Editing an antibody against a Streptomyces phosphopantetheine-binding protein

The target is a phosphopantetheine-binding protein from Streptomyces: MTSSMELITNALTETFGHEVEGIAPDRTLQDLELDSLASVEMALMLQEQTGIPLDDLTPETTIGELADRIDAARAGGAVVASVDRSA

The starting antibody Fv, numbered sequentially along its heavy (H:) and light (L:) chains, is: VH: QVQLVQSGGEVKKPGASVKVSCKASGYIFSNYMISWVRQAPGQGLEWMGWIHPRFGIINYEQKFQGRVTMTTDTSTGTAYMELRSLTSDDTAVYYCARIRLEPYGGRYGVVMDVWGQGTTVTVSS VL: DIQLTQSPDSLAVSLGERATINCKSSQSLYDSDTKKNLLAWYQQKPGQPPKLLIYWADTRASGVPDRFSGSGSGTDFTLTISSLQAEDVAVYYCQQAYGSSFTFGGGTKVDIK

Backbone model:
Amino acid sequence: MTSSMELITNALTETFGHEVEGIAPDRTLQDLELDSLASVEMALMLQEQTGIPLDDLTPETTIGELADRIDAARAGGAVVASVDRSA
Amino acid sequence: QVQLVQSGGEVKKPGASVKVSCKASGYIFSNYMISWVRQAPGQGLEWMGWIHPRFGIINYEQKFQGRVTMTTDTSTGTAYMELRSLTSDDTAVYYCARIRLEPYGGRYGVVMDVWGQGTTVTVSS
Amino acid sequence: DIQLTQSPDSLAVSLGERATINCKSSQSLYDSDTKKNLLAWYQQKPGQPPKLLIYWADTRASGVPDRFSGSGSGTDFTLTISSLQAEDVAVYYCQQAYGSSFTFGGGTKVDIK
Repeated sequence: MTSSMELITNALTETFGHEVEGIAPDRTLQDLELDSLASVEMALMLQEQTGIPLDDLTPETTIGELADRIDAARAGGAVVASVDRSA
Repeated sequence: QVQLVQSGGEVKKPGASVKVSCKASGYIFSNYMISWVRQAPGQGLEWMGWIHPRFGIINYEQKFQGRVTMTTDTSTGTAYMELRSLTSDDTAVYYCARIRLEPYGGRYGVVMDVWGQGTTVTVSS
Repeated sequence: DIQLTQSPDSLAVSLGERATINCKSSQSLYDSDTKKNLLAWYQQKPGQPPKLLIYWADTRASGVPDRFSGSGSGTDFTLTISSLQAEDVAVYYCQQAYGSSFTFGGGTKVDIK
């Protein structure tokens, strides 16, 4: 199962050209030098890939915080889906 | 039909603030950015900034940074623009406009496809 | 910042004649990945909000008459009204959407001669 950190890292390296070594959970959107439109584009890509609506992003939002939000939403959705599917 | 309906005109004194509303209907509000553009009497269009209602991402034009606040209320489908410390130079018609993002080639095309009717703000002593 | 310079500032054109409006950008608006120019044209009639006419430099928005066309690439763009009608009296603005900041040209007023 691809982790949320892995999904975010792949988007940053493959689409926006970031180096893997420069990507860490404590890095903010501002630290990655994404302008506001690029941040919207990244959020749209992640939303499409995960199905999870992302809310209230700021320049201070860290990659780790973003990953945690996606993981929490997937776990909640996975719990609902698992109840339906675990039957 | 897609529609943006703005609040009524206002007369303000220098130093005051104004908050203009923009009520959206006919589409999923959180899927589209809202841009604010103003036009002083007899002048051209001046972009002020945009906000994405779902992501909360905001871009203010540098001239307005520190004086403008853009917010949304997704439960009512309403965008707001507040401009503070008004001077006579802020007399203008203020428009909201929906920004459509169209995916192609890993990028998004950006167009202001629907505009509100405008809100006249007059700043006079 | 990307500057857009429109010319002329105003023009008068006889009914049924061609009107040509130019917009020059301080830098290229061409996106090589999509092969699109990120330039739009707006019409603003007296007392009305702006209305989108053309996006991606050459694509008409829904409901815009065929007499409106856009062309150009890179830094030089043109809006053409092939047969001017009375309802086309307006100010026309170009607008770039290449970066996250947007800018408008100064406008071109079109009147009937």

All structures here are generated by a model, and all effects on binding are predicted from them rather than measured.

What does H:R54N do in CDR-H2? Computed binding stays about level, so the starting design remains the parent. Asparagine keeps the backbone hydrogen bond to target D56 and adds bonds to target Q47 and the target L54 backbone. The pose shifts, and L:S100 bonds to target D35 and L37. Extra hydrogen bonds need not bring a net gain.

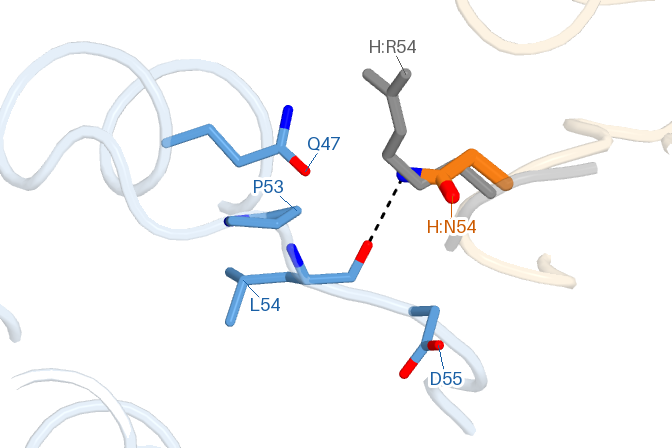
H:R54N, with the old side chain gray, the new one orange, and target Q47, P53, L54 and D55 blue. The close-ups each come from a single predicted structure, whose polar contacts are dashed; only those that persist from model to model count as bonds in the text.

How does H:G56P fare in the same loop? It is predicted to impair binding and is dropped. Glycine only grazes target D56 and L57, and the variant cannot be placed reliably. Proline's rigid ring may disturb a backbone shape that glycine allows.

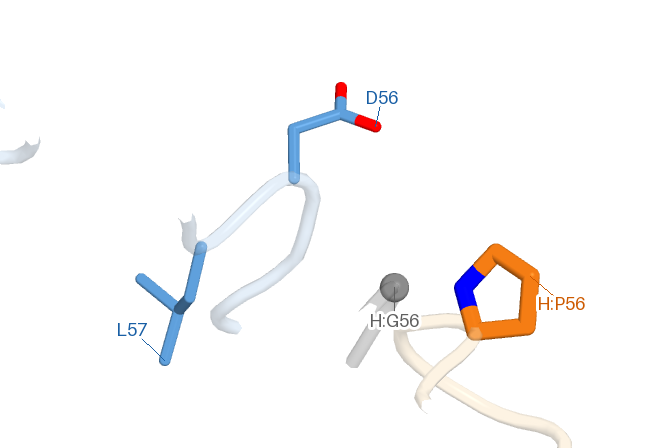
H:G56P beside target D56 and L57.

What follows from H:I57L+H:R107Y? Predicted affinity decreases, and the parent stays. H:I57 lies against target S36, S39, V40 and L57, while H:R107 in CDR-H3 forms a salt bridge with target E41. Tyrosine cannot supply that positive charge, a plausible cost, but the variant's pose is uncertain and neither edit is isolated.

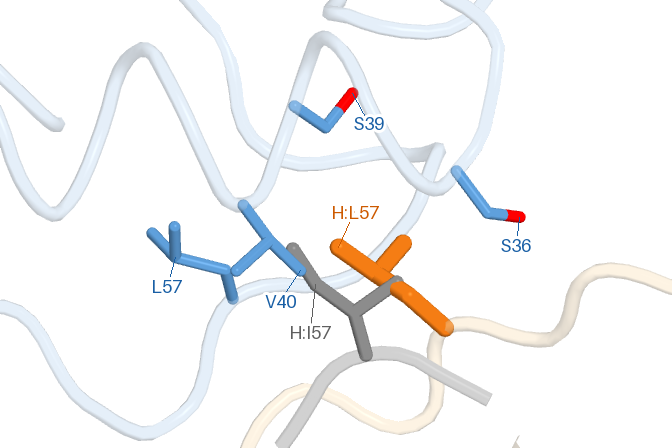
H:I57L near target S36, S39, V40 and L57.

What about H:I57L+H:V110L? Computed binding goes up, making this the new parent. H:L57 keeps target S39, V40 and L57, though it and H:N59 leave target S36. H:L110 in CDR-H3 still meets target L37, and H:R54 gains packing against target L54 and D55. The leucines may fit this largely hydrophobic patch better, but their contributions cannot be separated.

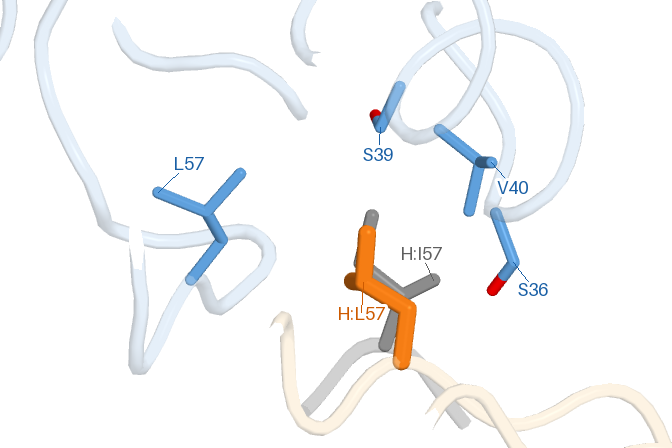
H:I57L with target S36, S39, V40 and L57 around it.

How does H:N31H+H:F55S compare? Predicted affinity decreases sharply, and the pair is discarded. In the parent, H:N31 in CDR-H1 touches target D84, while H:F55 nestles among target V40, A43, L44, Q47, L54 and L57. No dependable pose emerges for the variant. Small, polar serine would leave that mostly nonpolar pocket unfilled, making it the likelier cause.

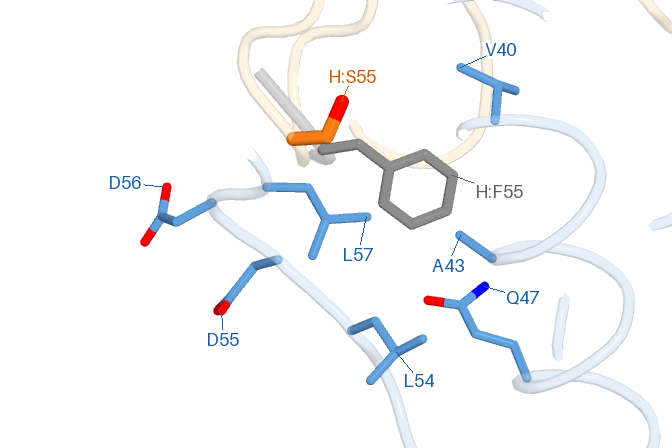
H:F55S laid onto the parent's pose, near target V40, A43, Q47, L54 and L57.

What happens with H:G109L in CDR-H3? The edit is predicted to improve binding and is carried forward. Neither glycine nor leucine makes lasting contact with the target, but L:S100 in CDR-L3 now rests against target L37. The benefit may be indirect, perhaps through a less flexible loop.

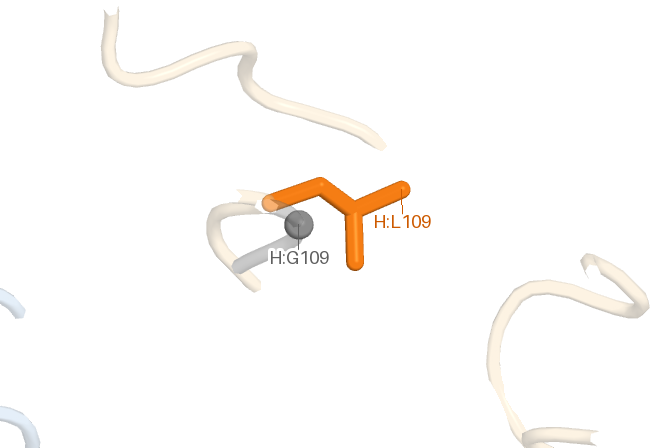
H:G109L, with no target residue close enough to draw.

Does H:N31D+L:S100G change anything? Predicted affinity holds about steady, and neither edit is kept. H:N31 only brushes target D84 and R85, and aspartate has no persistent partner. Glycine loosens the touch of L:S100 on target L37. Both original side chains seem to contribute little, unless their effects cancel.

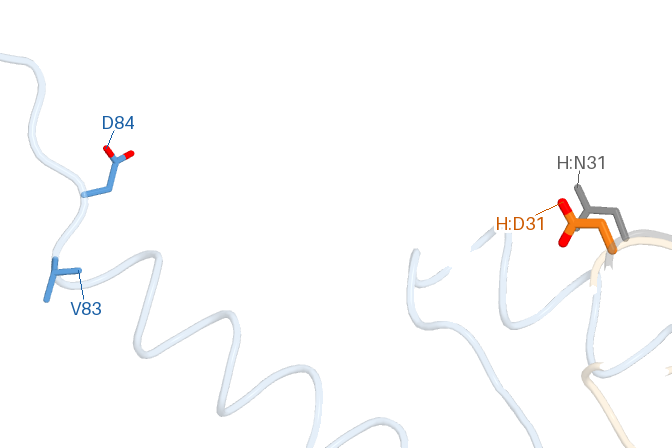
H:N31D near target V83 and D84.

Where does H:F29D+L:T34N lead? This step is predicted to boost binding, and both edits join the parent. Neither site, in CDR-H1 and CDR-L1 respectively, contacts the target steadily before or after. However, H:S30 gains a hydrogen bond to target Q47. Replacing its bulky neighbour may reposition the loop, though the light-chain edit could also matter.

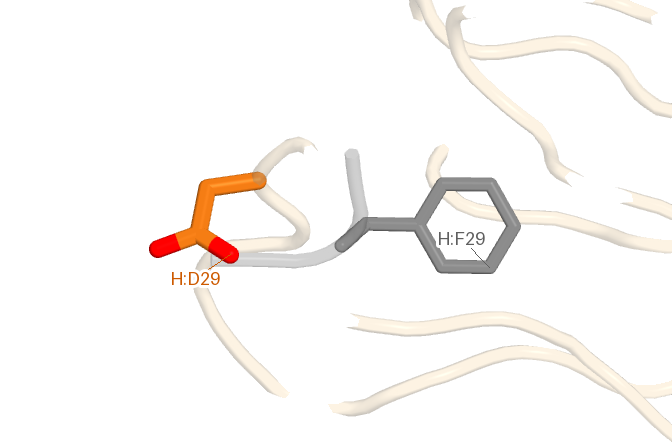
H:F29D, with the old binder laid onto the new pose and no target residue close enough to draw.

What is the effect of H:R54V? Computed binding is essentially unchanged, so arginine stays. Valine preserves the backbone hydrogen bond to target D56 and leans against target D55. As with asparagine, this suggests that the positive charge is dispensable here.

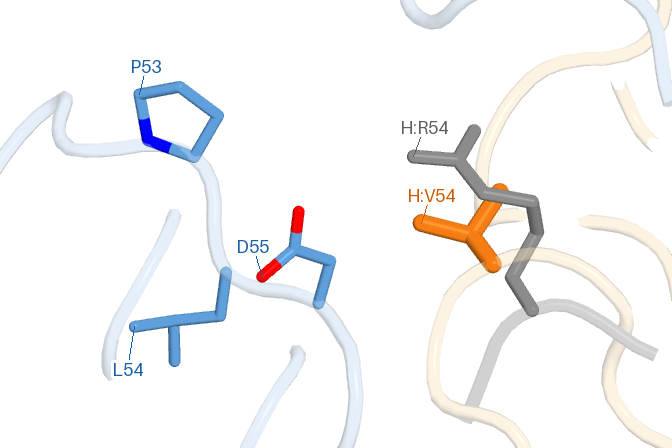
H:R54V beside target P53, L54 and D55.

How does the design respond to H:G56S+H:Y108M? Computed binding goes down steeply, and the parent stands. Serine turns a glancing contact with target L57 into a hydrogen bond to target D56, and methionine in CDR-H3 meets target E41 and L44 as tyrosine does. Yet H:R107 loses its salt bridge, H:M33 leaves target V40, and H:L57 leaves target T58. Either edit may unsettle the surrounding interface.

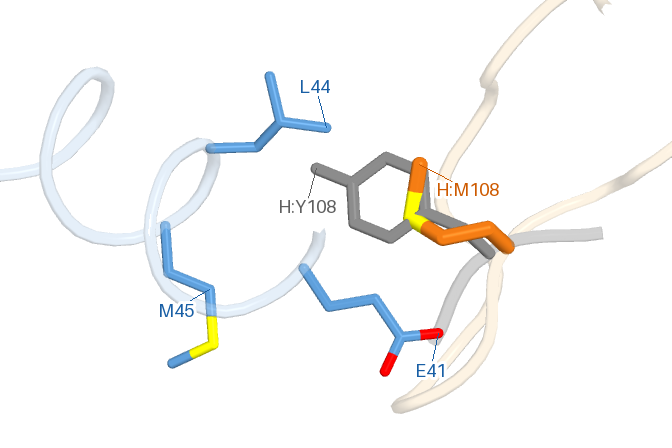
H:Y108M near target E41, L44 and M45.

What comes of H:H52W+H:R107H? The pair is predicted to diminish binding greatly and is set aside. The variant has no trustworthy pose. Tryptophan may crowd the spot where H:H52 in CDR-H2 meets target V40, while short, mostly neutral histidine probably replaces arginine poorly opposite target E41.

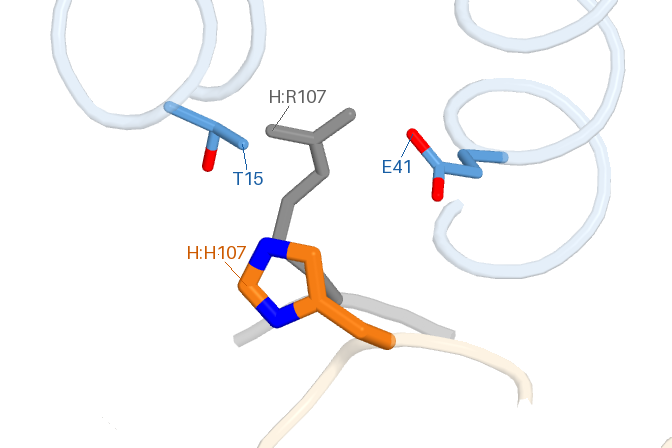
H:R107H laid onto the parent's pose, near target T15 and E41.

What does H:F55W do on its own? Predicted affinity decreases substantially, so phenylalanine remains. Tryptophan still reaches target V40, A43, L44 and L54, touches target D55 and bonds to the target L54 backbone. However, it gives up target Q47 and L57, including the backbone bond to the latter. H:R54 trades its backbone bond to target D56 for a salt bridge with target D55, and H:S30 loses target Q47. The larger ring seems to push the loop out of alignment.

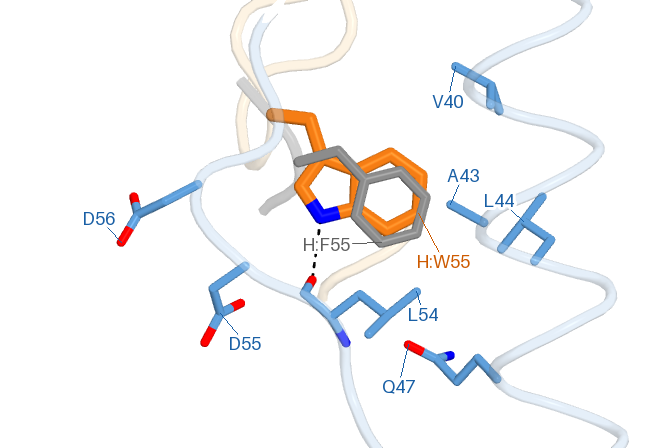
H:F55W among target V40, A43, L44, Q47, L54 and D55.

And H:S30L+H:L101V? Computed binding goes down, and neither edit is retained. H:L30 touches target S82 but lacks the hydroxyl that could bond to target Q47. In CDR-H3, the shorter H:V101 still reaches target L44. H:R54 gains a bond to the target L54 backbone, while H:L57 leaves target T58. The lost serine bond or looser packing could be responsible.

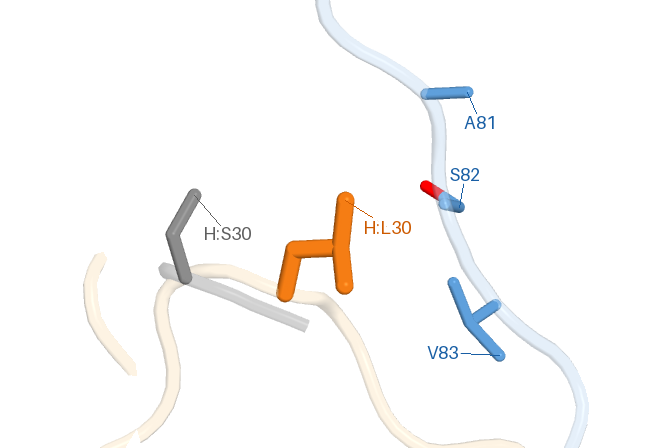
H:S30L near target A81, S82 and V83, with the old binder laid onto the new pose.

How does H:W50Y+H:R54M turn out? It is predicted to impair binding severely and is dropped. In the parent, H:W50 in CDR-H2 spans target S36, L37 and V40, and H:R54 bonds through its backbone to target D56. The variant's placement is unresolved. Tyrosine's smaller ring may cover the patch less well, though methionine could share the blame.

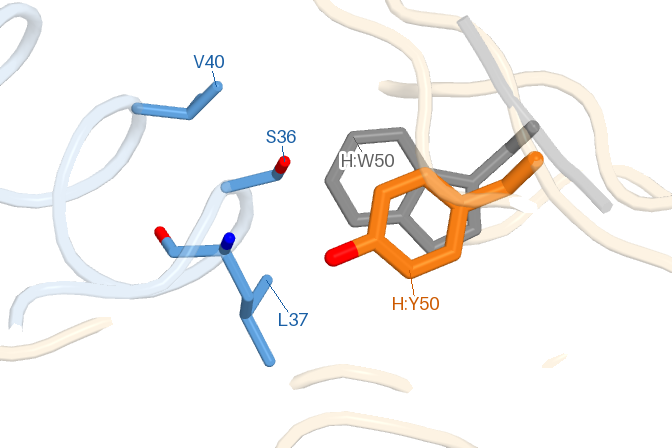
H:W50Y beside target S36, L37 and V40.

What does H:R54H bring? Predicted affinity decreases, leaving the parent in place. Histidine retains the backbone bond to target D56 and adds packing and a hydrogen bond with target R85. Meanwhile, H:S30, H:L57 and H:L101 lose target Q47, T58 and L44, respectively. Unlike asparagine or valine, it appears to cost more elsewhere than it adds.

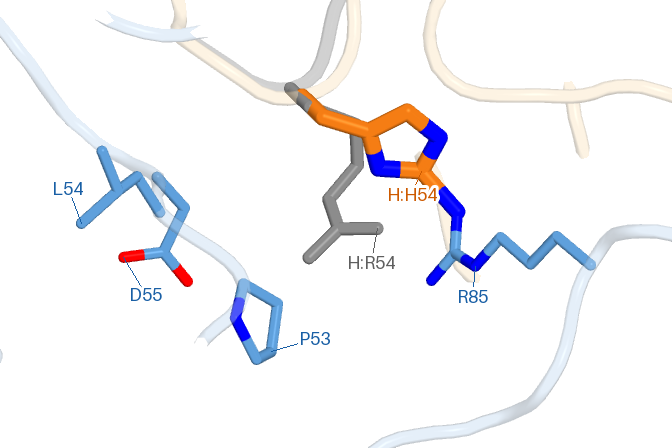
H:R54H near target P53, L54, D55 and R85.

What results from H:I58N+H:L110V? This step is predicted to diminish binding and is not kept. In CDR-H2, H:N58 preserves isoleucine's backbone hydrogen bond to target S36. The restored valine loses steady contact with target L37, as does L:S100, although L:F102 moves against it. Leucine's longer reach may matter, but an effect of asparagine cannot be excluded.

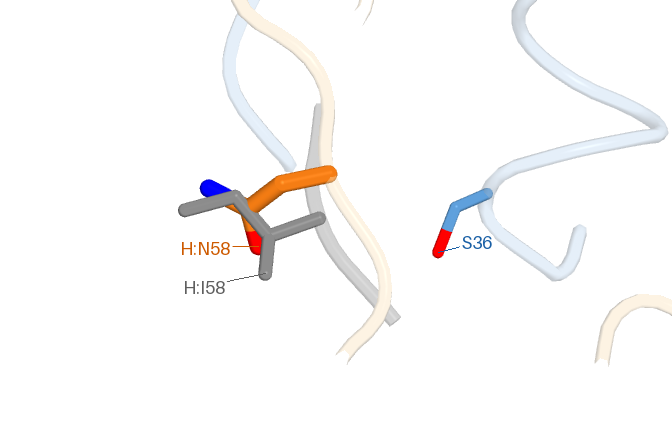
H:I58N beside target S36.

How does H:R54L+L:S100Y perform? Computed binding goes down markedly, and the parent is unchanged. H:L54 merely skims target L54, D55 and D56, without the backbone bond. L:Y100 leaves target L37 for a faint touch on target D35, and H:L57 loses target T58. Either leucine or the bulky tyrosine may displace the binder.

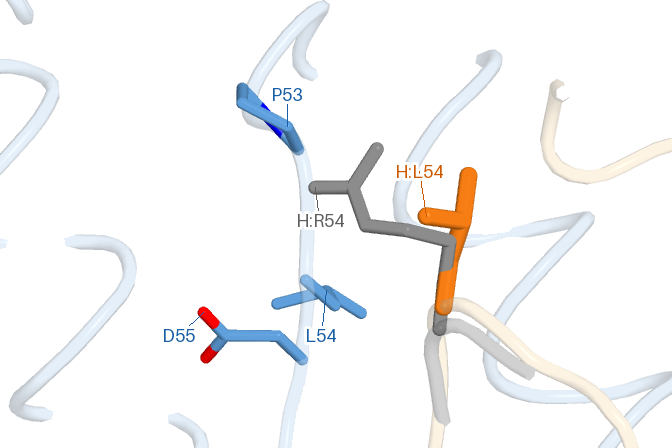
H:R54L near target P53, L54 and D55.

The best design carries H:F29D+H:I57L+H:G109L+H:V110L+L:T34N, and its predicted affinity is far above that of the start, with a confidently modelled interface: VH: QVQLVQSGGEVKKPGASVKVSCKASGYIDSNYMISWVRQAPGQGLEWMGWIHPRFGLINYEQKFQGRVTMTTDTSTGTAYMELRSLTSDDTAVYYCARIRLEPYGGRYLLVMDVWGQGTTVTVSS VL: DIQLTQSPDSLAVSLGERATINCKSSQSLYDSDNKKNLLAWYQQKPGQPPKLLIYWADTRASGVPDRFSGSGSGTDFTLTISSLQAEDVAVYYCQQAYGSSFTFGGGTKVDIK

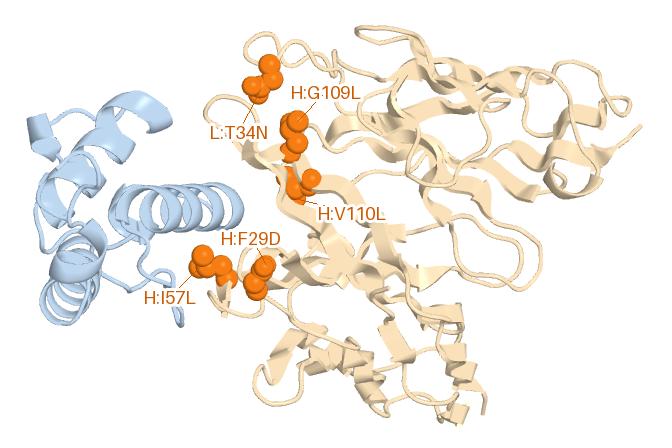
The final complex, with the target pale blue, the binder pale orange and the side chains that differ from the start as orange spheres.

The predictions favor a binder that covers the target's hydrophobic helical face with closely fitted side chains. H:F55 is central, and even tryptophan is a poor substitute. Aromatic H:W50, together with H:M33, H:H52 and H:L57, surrounds target V40. Leucine at H:110 reaches target L37, while H:L101 and aromatic H:Y108 cover target L44.

Around this core, they favor positive H:R107 opposite target E41, small polar H:S30 near target Q47, and backbone bonds from H:R54, H:F55 and H:I58 to target D56, L57 and S36. Many of these preferences rest on paired edits and remain tentative. Residues outside the contact surface, such as H:L109, can also help. The predictions argue against replacing H:G56, resizing the core aromatics, removing the charge at H:107, or adding new contacts at the expense of the CDR-H2 backbone pairing.